Client: What is the target, and where is the site?

Consultant: It is a YolD-like family protein from Rummeliibacillus, possibly just one domain of it. The site combines a helical face with a neighbouring patch of strand and loop. Every structure and binding outcome here is computed, with nothing measured.

Client: The target sequence is: MPLGFPKPKRVKKSAKHPDRDEFDLEELAMTLNEAMNTNKTYSFAIFIQDEPIVGKVTKMDPNTKLITIQRYGEIFKAHFLDILKVNSYEG

The starting nanobody, numbered sequentially rather than by an antibody scheme, is: QVQLQESGGGLVQAGGSLRLSCAASGSTLSRYGMGWYRQAPGKQRELLASILNERRINYADSVKDRFTISRDNAKNTVYLQINSLKPEDTAVYYCNSFVLTPNLRPEDYWGQGTQVTVSS

Structure prediction before any mutation:
């Protein structure tokens, strides 16, 4: 990395989730269900977090809306609405 | 309760085609996301194709040239046309329906599966 370039400026994110319509949320839910049913590792962009979470979806809890993401024995729980993007992972 | 029934599997020679059907009872499929999966013995379940609505139809890279998912709302049925079949396509094929209700409660239903066997 050339030292002549400024570091990327971090912009503090709003405390508010981005606008997403019903179809966008249904698509997210279907993607998470497919991730769980295939037992594959994915990368998850999480609201307010700088780094994505990498792991497998192991549970979707309809009462709490928490999605369980697991990697190497580590367990993350994220609320469905905090998951902004799901990308395939080639690790 | 939604019940799904796959049909259309069977024995076919390599290079052949089958049309798999997934008929629903107990509810209309027009609001449901639908997926086709397969699983061969000793292997993990593989997503082949999915359809949510007109905005989202997806295929696995391994089958995108040969498989087509479609929906007939009048018959409450989803299809998977599987062409140019190879012995490695041998598996039990499952349909799955999924909807997230307005209260973020998933409804996930599976059929019993239909066997596809491709001979060389």
């Amino acid at each position: 990395m050339p030292l002549g370039f400024p570091k990327p400026k971090r912009v503090k994110k709003s405390a508010k989730h981005p606008d997403r319509d019903e179809f966008d949320l249904e698509e997210l839910a279907m993607t998470l269900n497919e991730a769980m049913n295939t037992n594959k590792t994915y990368s998850f962009a999480i609201f307010i977090q700088d780094e994505p979470i990498v792991g497998k979806v192991t549970k979707m809890d309809p009462n709490t809306k928490l999605i369980t993401i697991q990697r190497y024995g580590e367990i993350f729980k994220a609320h469905f609405l905090d998951i902004l993007k799901v990308n395939s992972y080639e690790g | 309760q939604v019940q799904l029934q796959e049909s259309g599997g069977g024995l076919v020679q390599a290079g052949g085609s089958l049309r798999l059907s997934c008929a629903a009872s107990g509810s209309t499929l027009s609001r449901y996301g639908m997926g086709w999966y397969r699983q061969a013995p000793g292997k993990q379940r593989e997503l082949l194709a999915s359809i949510l609505n007109e905005r989202r139809i997806n295929y696995a890279d391994s089958v995108k040239d040969r498989f087509t998912i479609s929906r007939d709302n009048a018959k409450n049925t989803v299809y998977l046309q599987i062409n140019s079949l190879k012995p490695e396509d041998t598996a039990v094929y499952y349909c799955n329906s999924f909807v997230l209700t307005p209260n973020l409660r998933p409804e996930d239903y599976w059929g019993q599966g239909t066997q596809v066997t491709v001979s060389s």

How about mutating its Ser50 to Lys, Phe98 to Ser and Asn103 to Tyr?

Consultant: On the target, Ser50 hydrogen-bonds to Glu34, Phe98 rests against Ala29, Met30 and Asn33, and the Asn103 backbone hydrogen-bonds to Lys65. The design is predicted to impair binding and has no reliable pose. Losing the aromatic ring may matter, but the three effects cannot be separated.

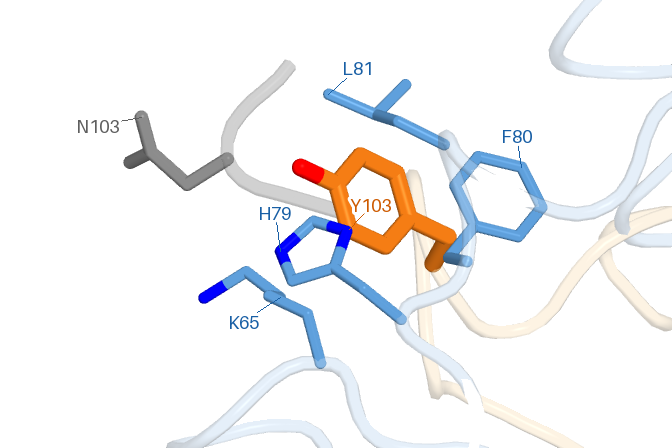
Asn103 to Tyr, overlaid on the earlier pose near target Lys65, His79, Phe80 and Leu81, with the old side chain gray, the new orange and target residues blue. Only one of the repeated predictions is pictured each time, with dashes for its possible hydrogen bonds; some don't hold up in repeat predictions, and the text doesn't count them.

Client: What about Ile51 to Gln, in CDR2?

Consultant: Ile51 only grazes target Met30. This mutation is predicted to improve binding, making it the best design so far. Gln51 also just grazes Met30, while binder Leu100 gains contact with target Glu26. Any benefit is probably indirect.

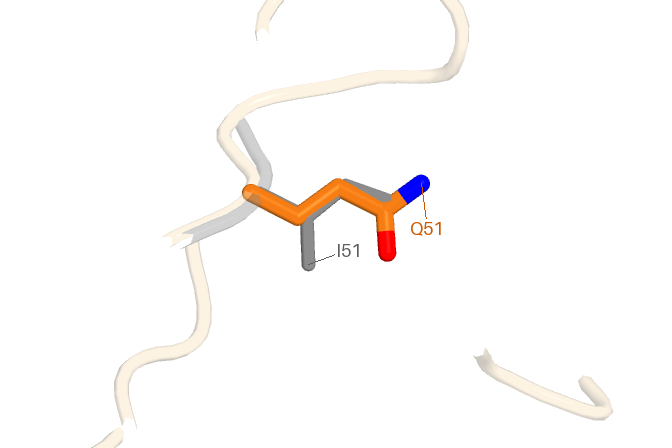
Ile51 to Gln, with no target residue close enough to draw.

Client: Keeping Gln51, what if Gly33 goes to Val, Asn58 to Tyr and Pro106 to Ile?

Consultant: Gly33, in CDR1, brushes target Met30, Asn58 has no consistent partner, and Pro106 sits against target Met60 and Pro62. Binding is predicted to be greatly impaired, with no dependable pose. Proline may hold CDR3 in shape, though its role is not isolated.

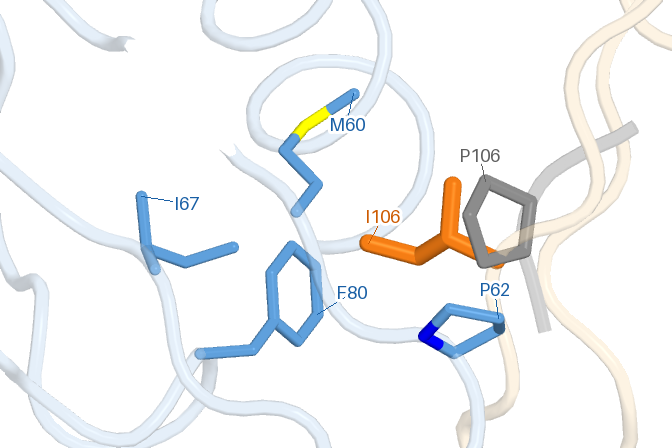
Pro106 to Ile, with target Met60, Pro62, Ile67 and Phe80.

Client: And Thr101 to Ser, Arg105 to Gly and Pro106 to Ile, all in CDR3?

Consultant: Thr101 makes no lasting contact. Arg105 lies against target Pro62 and hydrogen-bonds to Asn63, and Pro106 shares that patch. The combination is predicted to impair binding severely, leaving the pose uncertain. Adding glycine while removing proline could loosen the loop.

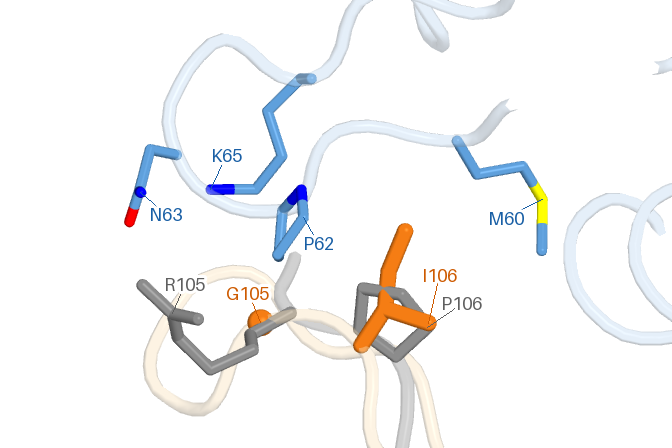
Pro106 to Ile and Arg105 to Gly, with target Met60, Pro62, Asn63 and Lys65.

Client: Suppose Val99 becomes Leu and Arg105 becomes Lys?

Consultant: Val99 has no regular partner, while Arg105 meets target Pro62 and Asn63. These mutations are predicted to impair binding sharply, and no trustworthy pose emerges. Lysine keeps the charge, so charge at 105 seems insufficient to preserve this arrangement.

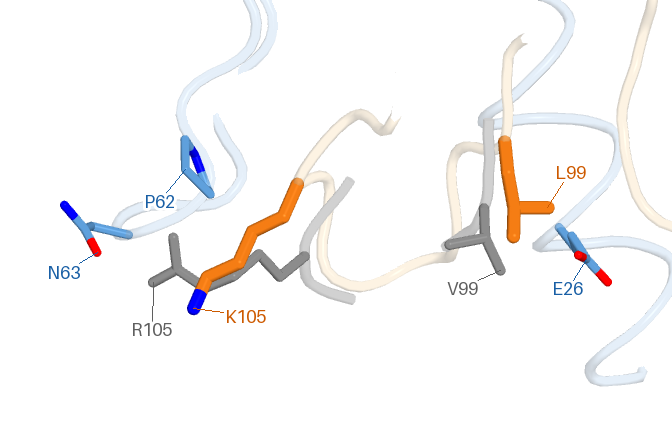
Arg105 to Lys and Val99 to Leu, with target Glu26, Pro62 and Asn63.

Client: How does Leu100 to Val with Arg105 to Asn fare?

Consultant: Leu100 nestles among target Leu25, Glu26, Ala29 and Phe80, and Arg105 reaches Pro62 and Asn63. The pair is predicted to impair binding heavily, without a settled pose. Both side chains shorten and may fall short of their partners.

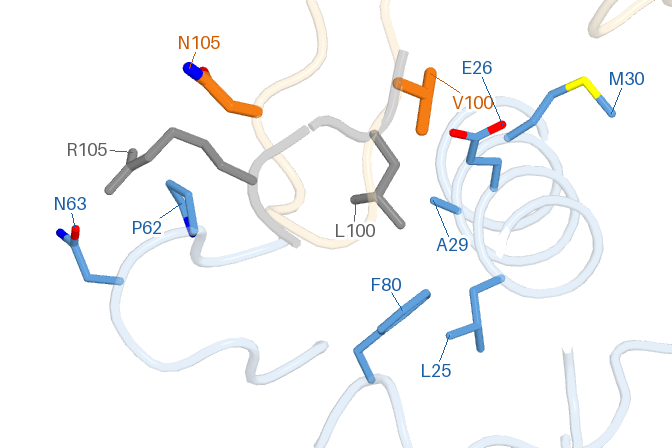
Leu100 to Val and Arg105 to Asn, with target Leu25, Glu26, Ala29, Pro62, Asn63 and Phe80.

Client: What about just Thr101 to Ser and Arg105 to Gly?

Consultant: Of the two, only Arg105 has steady target contacts, at Pro62 and Asn63. Even with Pro106 retained, this is predicted to impair binding greatly, and the pose is unreliable. Perhaps nothing here compensates for losing the arginine's contacts.

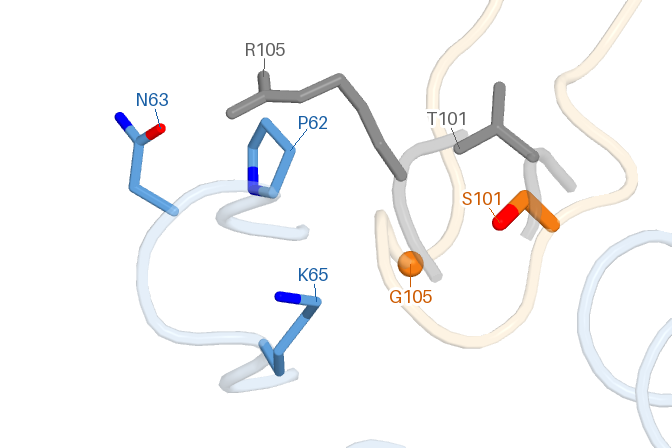
Arg105 to Gly and Thr101 to Ser, with target Pro62, Asn63 and Lys65.

Client: And Leu52 to Phe, Asn96 to Lys and Phe98 to Leu?

Consultant: All face the target helix. Leu52 covers Glu26, Glu27 and Met30, Asn96 skims Asn33 and Asn37, and Phe98 covers Ala29, Met30 and Asn33. A large impairment of binding is predicted, with no clear pose. Resizing two hydrophobic side chains may spoil the fit, or the added charge may interfere.

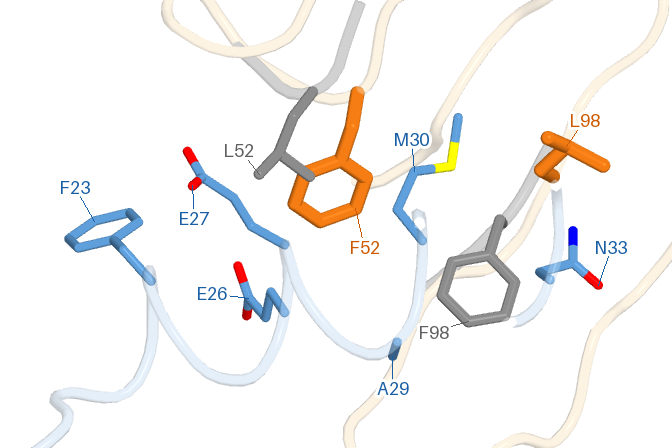
Leu52 to Phe and Phe98 to Leu, with target Glu26, Glu27, Ala29, Met30 and Asn33.

Client: What does Asp108 to Tyr do alone?

Consultant: Asp108 lightly touches target Asn33 and Asn37. The mutation is predicted to impair binding badly, and the pose becomes doubtful. The ring might crowd the helix, or the aspartate might support CDR3.

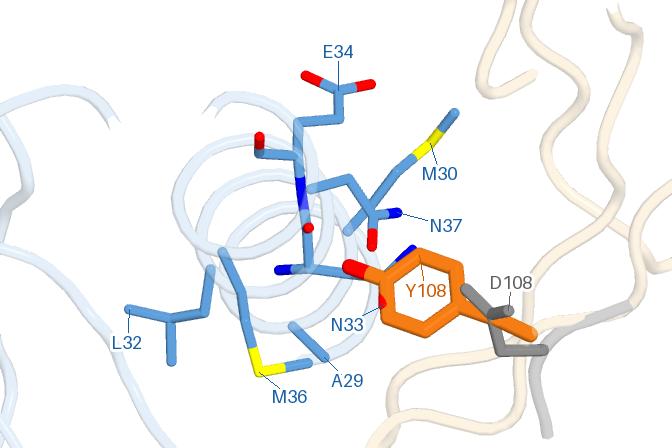
Asp108 to Tyr, overlaid on the earlier pose near target Asn33, Met36 and Asn37.

Client: How about Leu104 to Thr and Arg105 to Phe?

Consultant: Leu104 leans on target Lys65, Phe80 and Leu81, and Arg105 on Pro62 and Asn63. The design is predicted to impair binding strongly and lacks a credible pose. Threonine offers less hydrophobic surface and phenylalanine has no side-chain hydrogen-bond donor, so either could contribute.

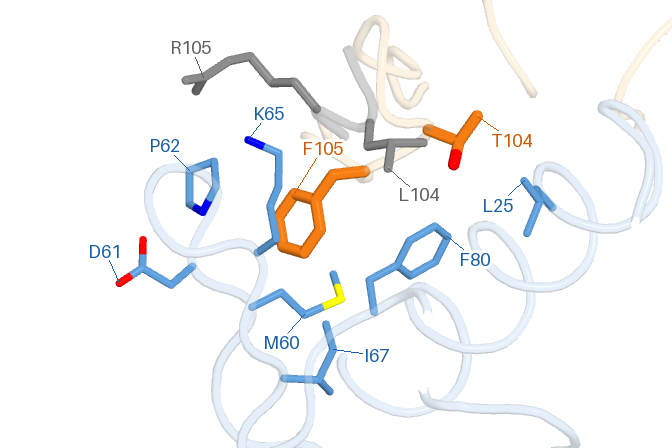
Arg105 to Phe and Leu104 to Thr, with target Pro62, Lys65, Ile67 and Phe80.

Client: And Asn58 to Tyr by itself?

Consultant: Asn58, in CDR2, has no steady partner on the target. This is predicted to impair binding greatly, with no dependable pose. The contacts do not explain why.

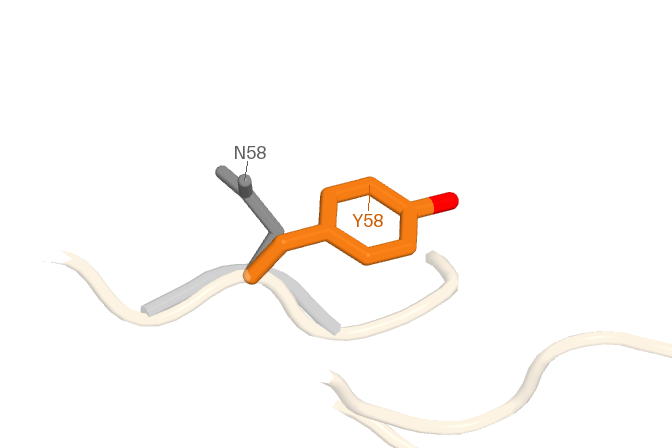
Asn58 to Tyr, overlaid on the earlier pose, with no target residue close enough to draw.

Client: What of Met34 to Leu, Arg56 to His and Asn96 to Leu?

Consultant: Arg56 forms a salt bridge with target Glu27. Met34 grazes target Met30, and Asn96 grazes Asn33 and Asn37. Together the mutations are predicted to impair binding severely, leaving no firm pose. Histidine is shorter and mostly neutral, so losing the salt bridge is one plausible cause.

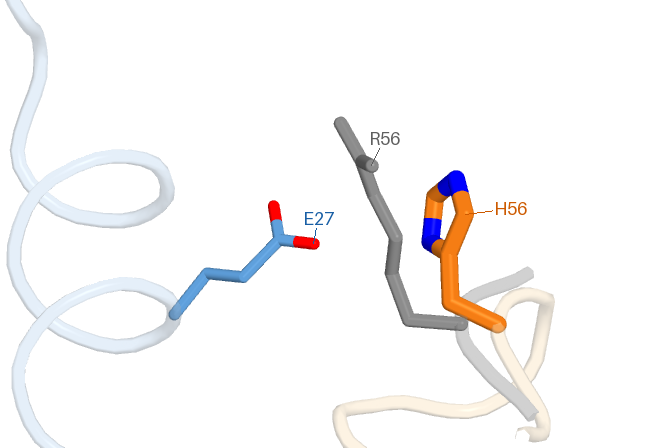
Arg56 to His, overlaid on the earlier pose near target Glu27.

Client: Suppose Leu100 goes to Ile and Asp108 to Tyr?

Consultant: Leu100 contacts target Leu25, Glu26, Ala29 and Phe80, while Asp108 skims Asn33 and Asn37. Binding is predicted to be much impaired, and the pose is unresolved. Tyr108 does that alone, so this says little about isoleucine.

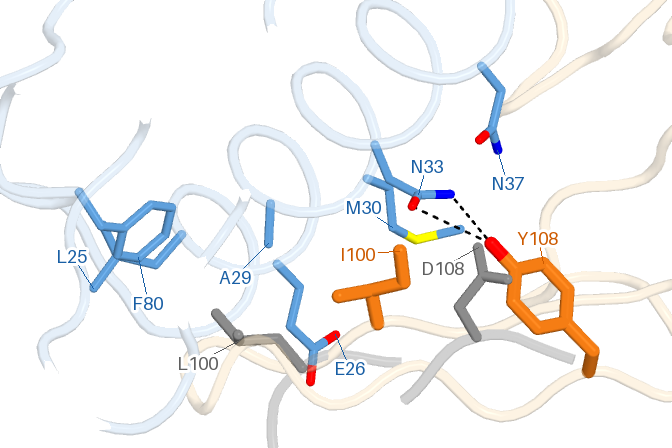
Leu100 to Ile and Asp108 to Tyr, with target Leu25, Ala29, Asn33, Asn37 and Phe80.

Client: What about Gly33 to Val on its own?

Consultant: Gly33 makes only glancing contact with target Met30. The mutation is predicted to impair binding sharply, with no reliable pose. This arrangement may leave no room for a branched side chain.

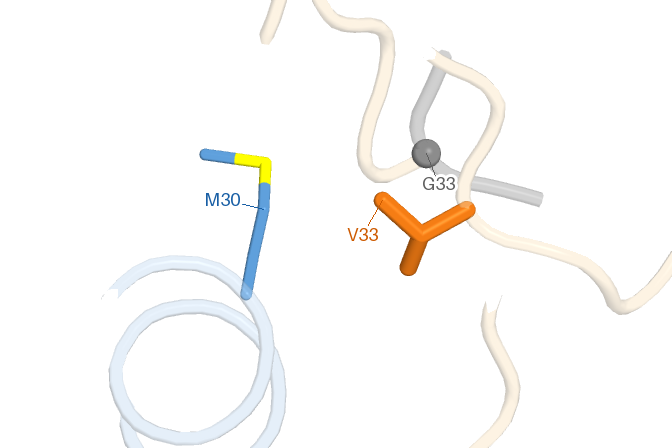
Gly33 to Val, with target Met30.

Client: And Gly33 to Val with Thr101 to Ser and Arg105 to Gly?

Consultant: Gly33 brushes target Met30, Thr101 has no regular partner, and Arg105 meets Pro62 and Asn63. This design is predicted to improve binding greatly and becomes the best design so far.

The pose shifts. Val33 presses against target Ala29 and Met30, Ser101 grazes Phe80, and Gly105 grazes Lys65 and Phe80. Binder Arg31 gains packing and a salt bridge with target Glu22. Binder Leu47 moves from target Glu34 to Asn37, Ser50 loses its hydrogen bond to Glu34, and Phe98 leaves Met30.

Val33 and the CDR3 pair each do poorly apart, so they appear to depend on each other. A more flexible loop may let the nanobody settle where valine fits.

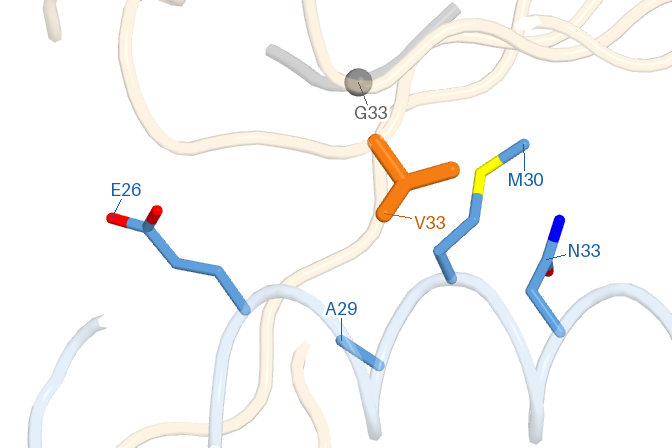
Gly33 to Val, with target Glu26, Ala29, Met30 and Asn33.

Client: Carrying those forward, what about Asn58 to Tyr and Val99 to Arg?

Consultant: Asn58 now rests against target Glu34, while Val99 still has no steady partner. The pair is predicted to improve binding, giving a new best design so far. Tyr58 spans target Glu34 and Thr38, Arg99 skims Ala29, and binder Arg31 loses its packing on Glu22 but keeps the salt bridge. The shifted pose may give tyrosine a surface it previously lacked, though Arg99 could share the credit.

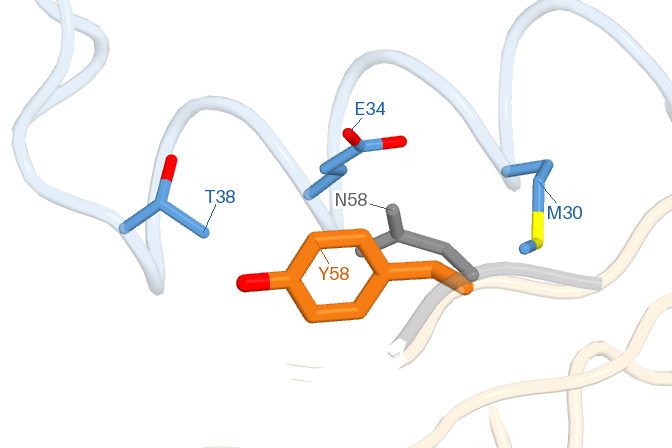
Asn58 to Tyr, with target Met30, Glu34 and Thr38.

Client: On that design, what does Gln51 to His do?

Consultant: Gln51 just reaches target Met30. The mutation is predicted to leave binding about the same, so Gln51 stays. Histidine makes the same faint contact, suggesting that either polar residue is tolerated.

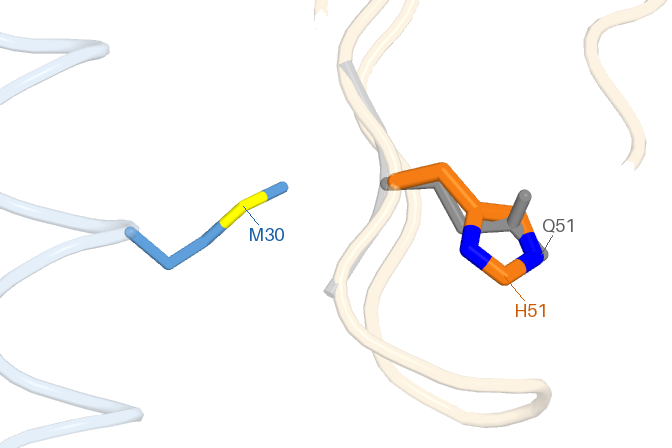
Gln51 to His, with target Met30.

Client: And Leu100 to Val alone?

Consultant: Leu100 now sits against target Leu28, Ala29 and Phe80. Shortening it is predicted to impair binding greatly. Valine keeps Ala29 and Phe80 but loses Leu28, so this hydrophobic pocket probably needs leucine's reach.

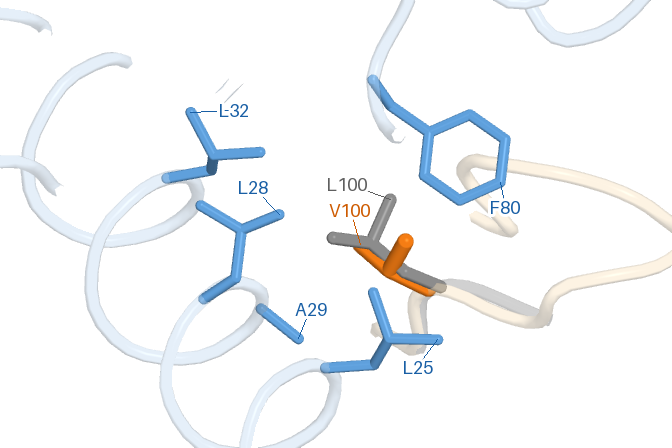
Leu100 to Val, with target Leu25, Leu28, Ala29, Leu32 and Phe80.

Client: Which design is best overall?

Consultant: The one carrying Val33, Gln51, Tyr58, Arg99, Ser101 and Gly105. It is predicted to bind far better than the start, with a confidently modelled interface.

Its sequence is: QVQLQESGGGLVQAGGSLRLSCAASGSTLSRYVMGWYRQAPGKQRELLASQLNERRIYYADSVKDRFTISRDNAKNTVYLQINSLKPEDTAVYYCNSFRLSPNLGPEDYWGQGTQVTVSS

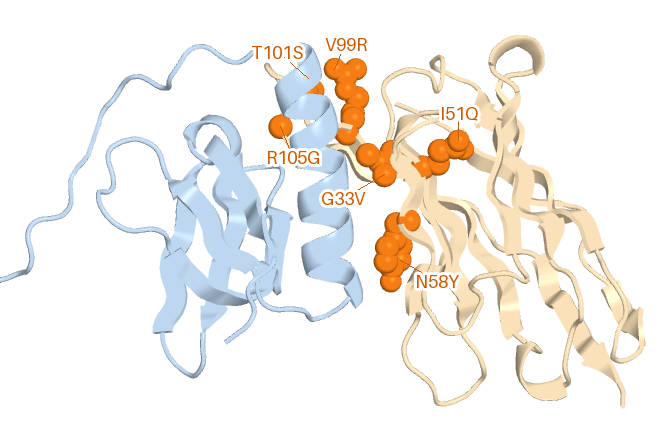
The final complex, with the target pale blue, the binder pale orange and side chains that differ from the start as orange spheres.

Client: So what does this target want from a binder?

Consultant: The predictions favor hydrophobic cover around target Leu28, Ala29, Met30 and Phe80, supplied by binder Val33, Leu52, Phe98 and Leu100, with the clearest evidence for leucine at 100. They favor positive charges facing the acidic helix: binder Arg31 pairs with target Glu22, and Arg56 with Glu27 and Glu34.

Further along, binder Tyr37 hydrogen-bonds to target Asn33 and Asn37, and aromatic Tyr58 covers Glu34 and Thr38. On the neighbouring patch, binder Pro106 rests on target Met60 and Pro62, and the Asn103 backbone hydrogen-bonds to Lys65.

The predictions argue against shortening Leu100 and, at least in the earlier pose, against tyrosine at 108. They also discourage moving mutations out of context: Val33 is favored only alongside Ser101 and Gly105, and Tyr58 only in the shifted pose with Arg99.